Biochemist: The target is an Fe2OG dioxygenase domain-containing protein from Oculatella sp. LEGE 06141.

Target sequence: MTLLQQREYKTKGYLRLYAVFSSLEELRLIEECQQSFVSGVPETFKRIGNDIRLMSRLESLFDFDCQIQCTEAELFVIEPNTYPNSIHREARSTSLVEVGLAVDYSAKTDDGAMEIFPSSHLYPVKKGTVVRLTSGDLIVFHPGLSYRFLPNRSSRSRSMIFLSFA

Starting minibinder: NPPPSKQLLKGKAIMKNIVARHAKSLVEKGKPFDPKESIEKVFKALSLRVFDASDEQLLETAKEVVAEGKALFEKLKAEHDAN

Backbone model:
Amino acid sequence: MTLLQQREYKTKGYLRLYAVFSSLEELRLIEECQQSFVSGVPETFKRIGNDIRLMSRLESLFDFDCQIQCTEAELFVIEPNTYPNSIHREARSTSLVEVGLAVDYSAKTDDGAMEIFPSSHLYPVKKGTVVRLTSGDLIVFHPGLSYRFLPNRSSRSRSMIFLSFA
Amino acid sequence: NPPPSKQLLKGKAIMKNIVARHAKSLVEKGKPFDPKESIEKVFKALSLRVFDASDEQLLETAKEVVAEGKALFEKLKAEHDAN
Repeated sequence: MTLLQQREYKTKGYLRLYAVFSSLEELRLIEECQQSFVSGVPETFKRIGNDIRLMSRLESLFDFDCQIQCTEAELFVIEPNTYPNSIHREARSTSLVEVGLAVDYSAKTDDGAMEIFPSSHLYPVKKGTVVRLTSGDLIVFHPGLSYRFLPNRSSRSRSMIFLSFA
Repeated sequence: NPPPSKQLLKGKAIMKNIVARHAKSLVEKGKPFDPKESIEKVFKALSLRVFDASDEQLLETAKEVVAEGKALFEKLKAEHDAN
């Protein structure tokens, strides 16, 4: 992580990280989640949150030490032909940093895409920016950042794994 | 004095987790618990995000949590040394 990326995160409230995980590994993560019926945070998703590929990137950006780790994980699915209408902020309860891992996304369309409101962790912001992600990309964001999901007019689900760090 | 906000309560929970992990790490490494170091680690972590709470409220809460963390450290160290 560069000093430019650190400043961008502080001012805009988010960063994109490209190709951190392979598409095959993402499919295994979905399969493991479907096979494991757990009411709490799945251990498989927490293991992903503590993967060295992710942790090395976060440590560089935030100067993490071993006392900050993935504490919460959630699979978020946007079904075909749905129209999400909620602005999200502070969606997970005890978090210092949030990460969204794109699982079933295509940069070719905005169907189910995450729209973030840059700097909205600092003050109210009206103008959103669509974040173009493909499977295996991450968005790292401040828990107070406002965001929403665009309508999914496609025939395919869009999935994101949210990982919370505290 | 304003009442504790929901964000201050979230901050306290985060602080407790950080201090507990730090205390456990110190026991495993055979190192002493220094409250000043623990407060510094808490505040470094808290700087990663904005909280809707005053600096005074955050510091007072951190001192309470670190004091509890010292007691936890002594308990864990006694258990470790007994094995």

All structures and binding effects here come from computation, not measurement.

The first step is R21P, in the binder's first helix. What does it do?

Structural biologist: Arg21 hydrogen-bonds to the backbone of target Gln67 and Ala166 and lies against Gln67 and Gln69. Predicted binding is improved, so Pro21 is carried forward. It makes no steady contact, but the pose shifts: binder Gln7 trades a hydrogen bond to target Glu90 for one to the His121 backbone, and binder Ile18 reaches Ala166. The repositioning may explain the gain.

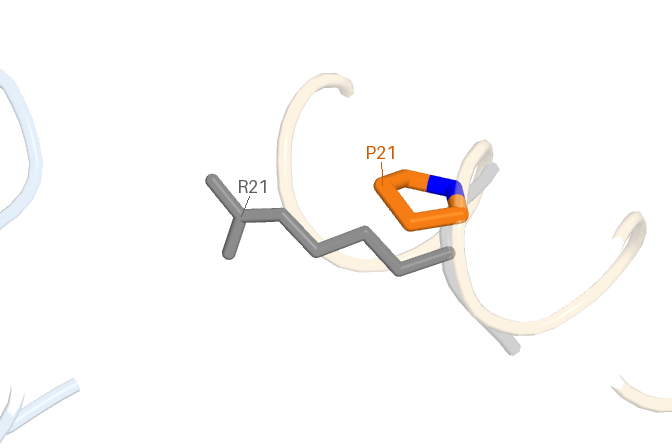
R21P in superposed binders, with the old side chain gray and the new one orange; target residues, blue in close-ups, are too distant to appear. Throughout, dashed lines are the polar contacts of just the one model drawn; the text goes by what most predictions agree on, which may be fewer bonds.

Biochemist: What about K44E, L48F and R49E, in the second helix?

Structural biologist: Lys44 grazes target Asp63, and Leu48 rests on Phe62 and Phe64. Arg49 hydrogen-bonds to target Ser95 and His142 and lies against Leu96 and Pro143. The calculation strongly disfavors the set, finding no reliable pose. The charge reversals or the bulkier ring could be responsible.

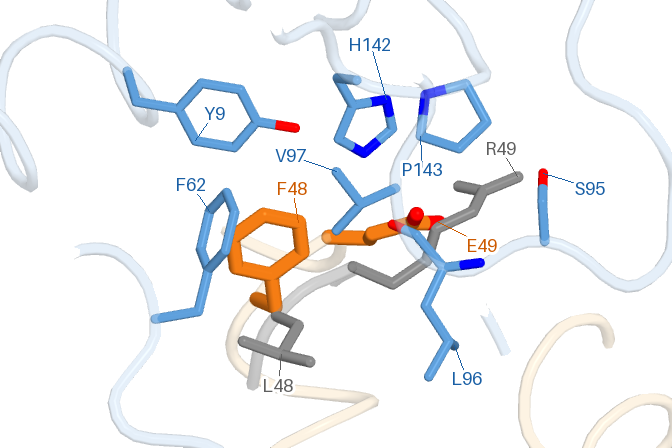
L48F and R49E overlaid near target Phe62, Ser95 and His142.

Biochemist: And I14T with F51E?

Structural biologist: Ile14, in the first helix, touches target Thr94 and Leu96. Phe51, in a loop, nestles against target Tyr9, Lys10, His121 and His142. The predicted loss is large, with no dependable pose. Both mutations remove hydrophobic surface, a plausible cause.

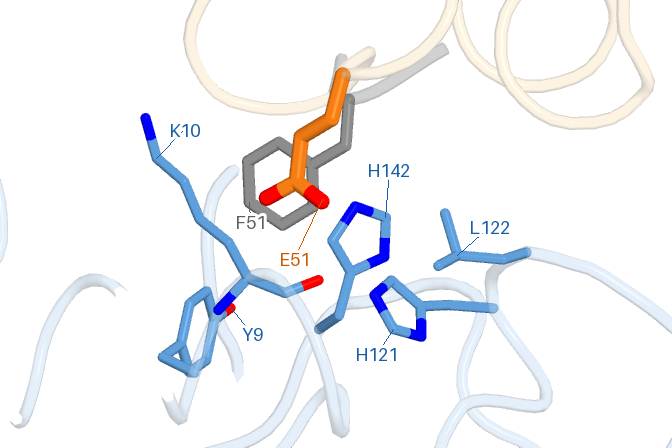
F51E beside target Tyr9, Lys10, His121 and His142.

Biochemist: How does I18L with F51D fare?

Structural biologist: Ile18 touches target Ala166, and Phe51 has those same neighbors. Predicted binding is sharply reduced. In a shifted pose, Leu18 adds target Phe64 and Ile68, while Asp51 touches only Leu122. A small carboxylate probably cannot replace the ring, though the mutations aren't separated.

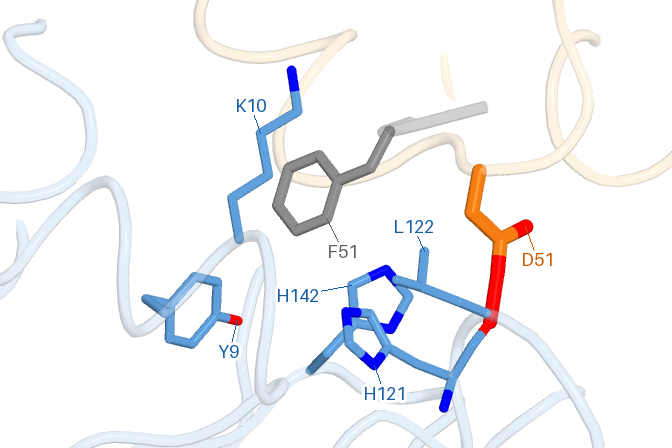
F51D near target His121, Leu122 and His142.

Biochemist: What happens with M15I, R49K and F51L?

Structural biologist: Met15 brushes target Leu96, while Arg49 and Phe51 both meet His142. The predicted effect is strongly negative, and the pose becomes uncertain. Lysine keeps the charge and leucine the hydrophobicity, so shape may matter too.

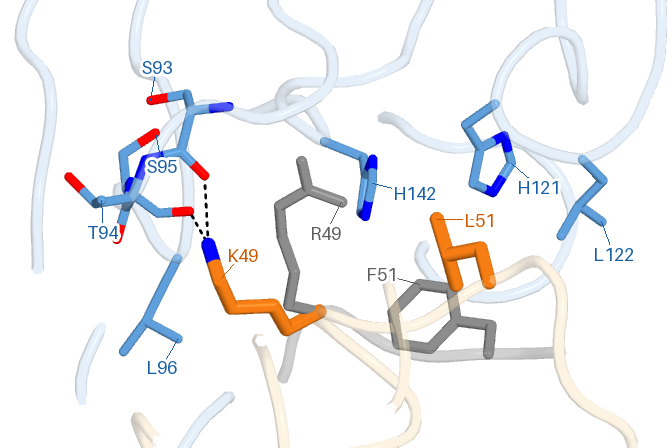
R49K and F51L near target Ser95, Leu96 and His142.

Biochemist: Next come Q7S, K10R and I18F, all in the first helix.

Structural biologist: Binder Gln7 bonds to the target His121 backbone, binder Lys10 touches Ser93, and Ile18 touches Ala166. The trio is predicted to be very harmful, leaving no trustworthy pose. Serine may be too short, or phenylalanine too large.

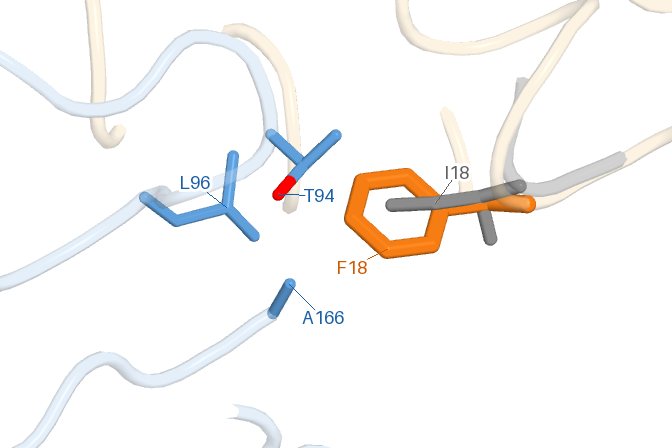
I18F overlaid near target Thr94, Leu96 and Ala166.

Biochemist: And I14Y with F51S?

Structural biologist: Ile14 sits on target Thr94 and Leu96, and Phe51 against the patch around His121. This brings a large predicted loss and no settled pose. Tyrosine might crowd its site, while serine gives up the ring's packing.

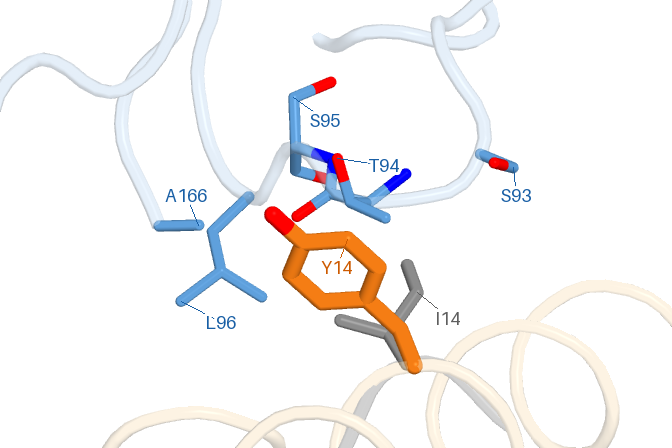
I14Y overlaid near target Thr94, Ser95 and Leu96.

Biochemist: What about R49L with F51R?

Structural biologist: Both original residues contact target His142, and Arg49 also bonds to the Ser95 backbone. Predicted binding falls steeply, with no reliable placement. Leucine's side chain cannot hydrogen-bond, and Arg51 would put positive charge near target Lys10; either could hurt.

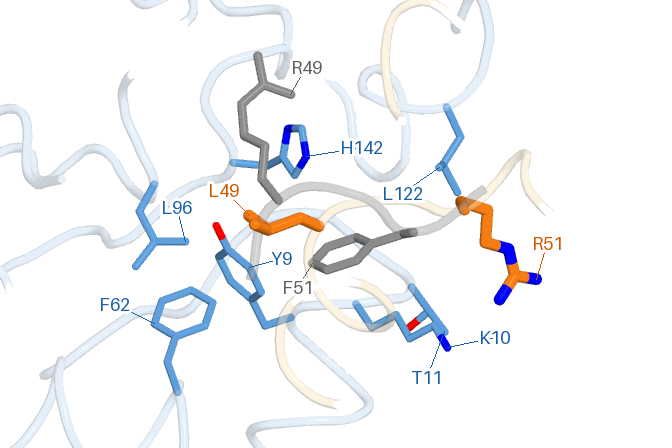
R49L and F51R near target Lys10, Leu96 and His142.

Biochemist: How do Q7L and K10V do?

Structural biologist: Binder Gln7 and Lys10 meet target His121 and Ser93, respectively. The pair is heavily disfavored by the calculation, and no clear pose emerges. This edge of the interface may need polar side chains.

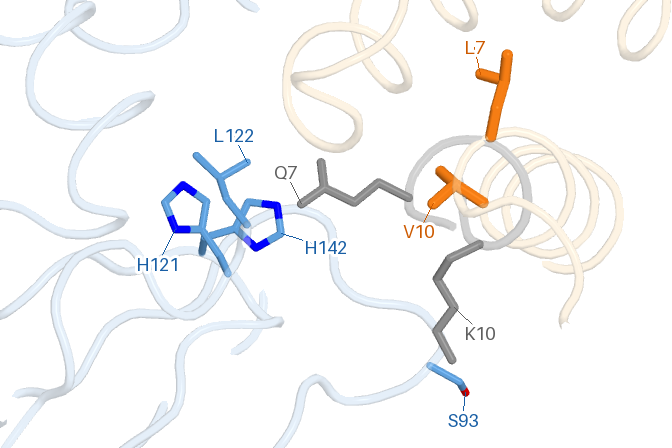
Q7L and K10V overlaid near target Ser93 and His121.

Biochemist: And I14K, K44D and L48Y?

Structural biologist: Ile14 contacts target Thr94 and Leu96, Lys44 skims Asp63, and Leu48 meets Phe62 and Phe64. The predicted effect is very negative, without a dependable pose. A charge against target Leu96, an acid beside Asp63 or an oversized ring could each contribute.

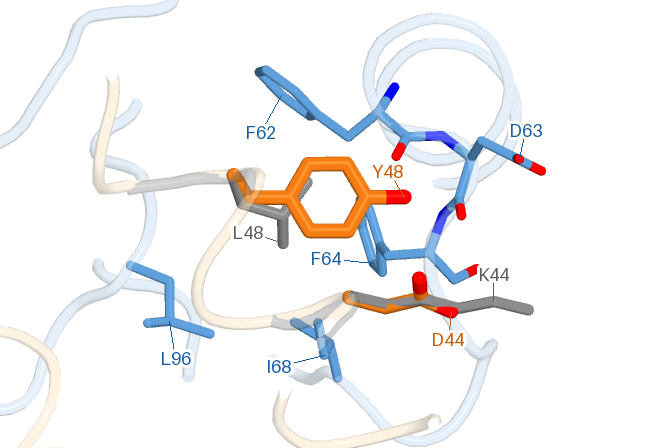
K44D and L48Y overlaid near target Phe62, Asp63 and Phe64.

Biochemist: What does I18L with H22R do?

Structural biologist: Ile18 touches target Ala166, while His22, farther along the first helix, has no steady partner. The pair is predicted to be helpful and joins Pro21 in the best design so far. Leu18 still touches Ala166 and Arg22 makes no lasting contact, so contacts don't explain it. Both new residues suit helices, which might help. The result also points to F51D as the likelier problem in the earlier I18L pairing.

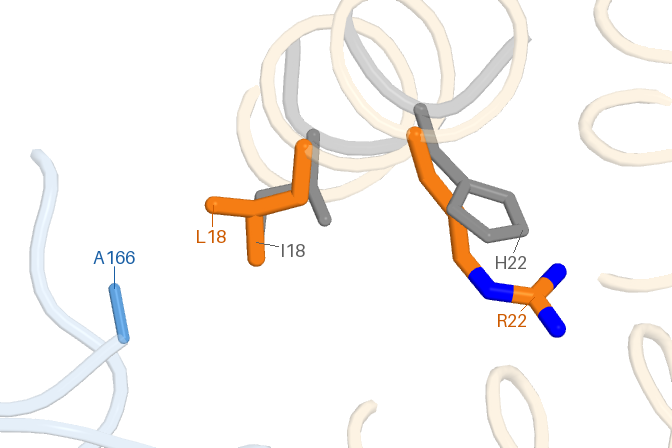
I18L and H22R, with target Ala166.

Biochemist: From there, what about L18M, L48Y and R49K?

Structural biologist: Leu18 touches target Ala166 and Leu48 touches Phe62. Arg49 now bonds to the backbone of target Ser93 as well as Ser95. Predicted binding is greatly reduced, and the pose is unresolved. Lysine may not reproduce arginine's spread of hydrogen bonds, but the other mutations could also be to blame.

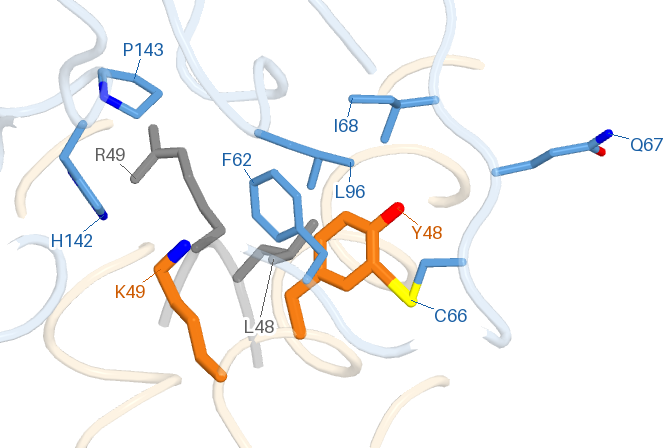
L48Y and R49K near target Phe62, Leu96 and His142.

Biochemist: And M15D with F51Y?

Structural biologist: Met15 has no steady contact here, while Phe51 lies against target Lys10, His121, Leu122 and His142. The result is a large predicted loss with no credible pose. The added hydroxyl may fit poorly, or aspartate may weaken the first helix.

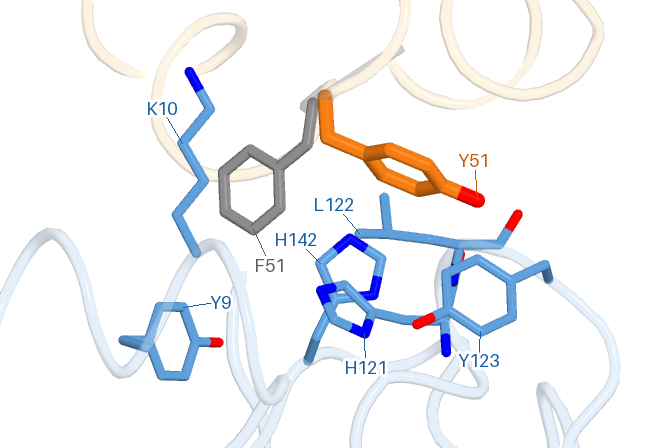
F51Y overlaid near target Lys10, His121 and Leu122.

Biochemist: What comes of R49N with F51H?

Structural biologist: Arg49 reaches target Ser93 and Ser95, and shares His142 with Phe51. The calculation strongly disfavors the pair and cannot place the binder reliably. Asparagine probably lacks the reach, and histidine is a more polar ring.

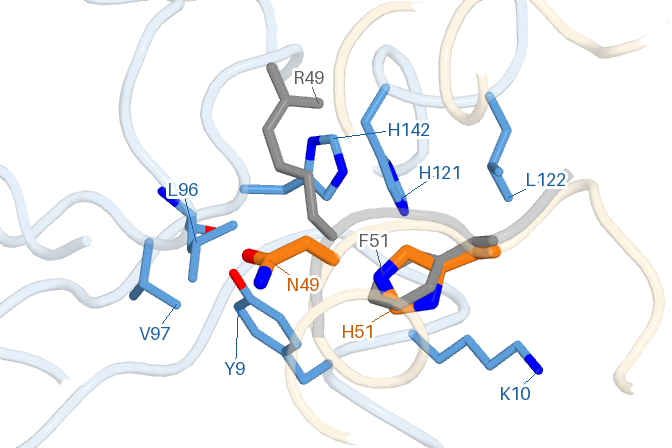
R49N and F51H overlaid near target Leu96, His121 and His142.

Biochemist: How about Q7K, K10D and L48A?

Structural biologist: Binder Gln7 now only grazes target His121, binder Lys10 touches Ser93, and Leu48 rests on Phe62. These mutations are predicted to be very harmful, and the pose is uncertain. Alanine could leave a gap, though the charge changes may matter too.

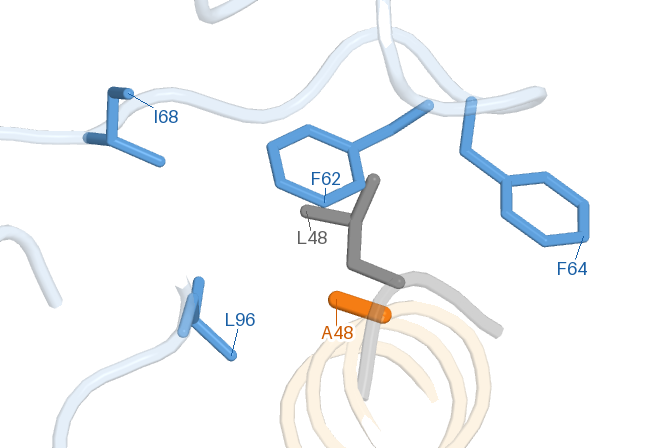
L48A near target Phe62, Phe64 and Leu96.

Biochemist: And M15V with R49W?

Structural biologist: Met15 lacks a steady partner, and Arg49 bonds to target Ser93, Ser95 and His142. Predicted binding drops substantially. The pose shifts, and Val15 has no steady contact either. Trp49 keeps arginine's contacts except the Ser93 bond. That bond, the lost charge or valine's poorer fit to a helix might account for it.

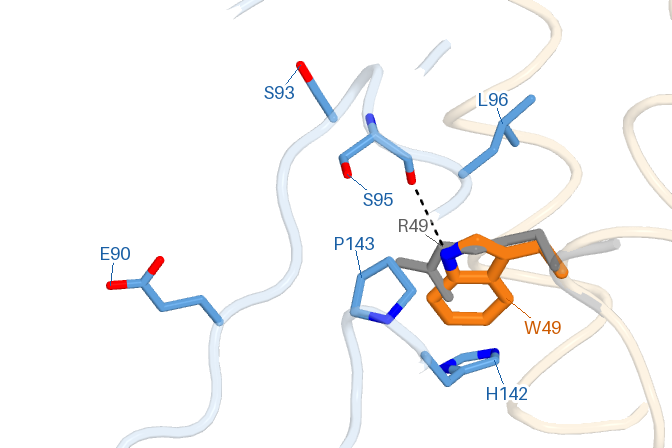
R49W near target Ser93, Ser95 and His142.

Biochemist: What about N1G, M15L and P21R?

Structural biologist: Neither Asn1, at the binder's tip, nor Met15 nor Pro21 touches the target steadily. The predicted effect is positive, and all three mutations are kept. Gly1 stays free, Leu15 reaches target Phe64, and Arg21 regains its bonds to the Gln67 and Ala166 backbone, while Leu18 leaves Ala166. The new contacts may help, but no mutation is isolated. Since removing Arg21 was favored earlier, its value may depend on its neighbors.

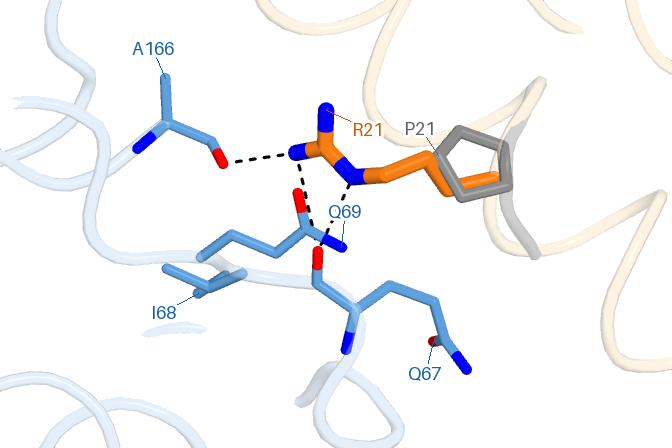
P21R in superposed binders, near target Gln67, Gln69 and Ala166.

Biochemist: Which design is best overall?

Structural biologist: That one, which differs from the start by N1G, M15L, I18L and H22R. Its predicted binding is greatly improved, and its modelled interface is confident.

Final sequence: GPPPSKQLLKGKAILKNLVARRAKSLVEKGKPFDPKESIEKVFKALSLRVFDASDEQLLETAKEVVAEGKALFEKLKAEHDAN

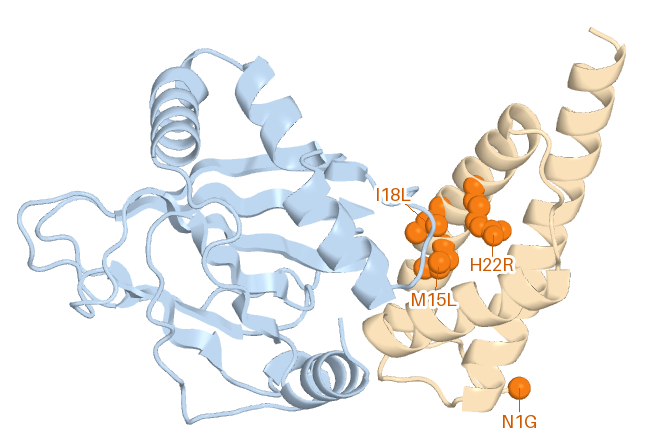
The final complex, with the target pale blue, the binder pale orange and side chains that differ from the start as orange spheres.

Biochemist: So what does this target want from a binder?

Structural biologist: The predictions favor aliphatic side chains on its hydrophobic patches: binder Ile14 against target Leu96 and Ala166, Leu15 and Leu18 against Phe64, and Leu48 against Tyr9, Leu61 and Phe62. They favor phenylalanine at binder position 51, among target Lys10, His121, Leu122 and His142, and arginine at 49, bonding to the backbone at Ser93 and Ser95.

Long polar side chains complete the modelled interface. Binder Arg21 bonds to target backbone, Arg22 lies on Phe64 and Gln67, Lys41 forms a salt bridge with Asp63, and Lys44 bonds to Gln6.

The predictions argue against replacing Ile14, Leu48, Arg49 or Phe51, even conservatively, and against changing the binder's Gln7 and Lys10 together or putting an acid at 44. Those mutations always came in combinations, so each individual preference remains an inference.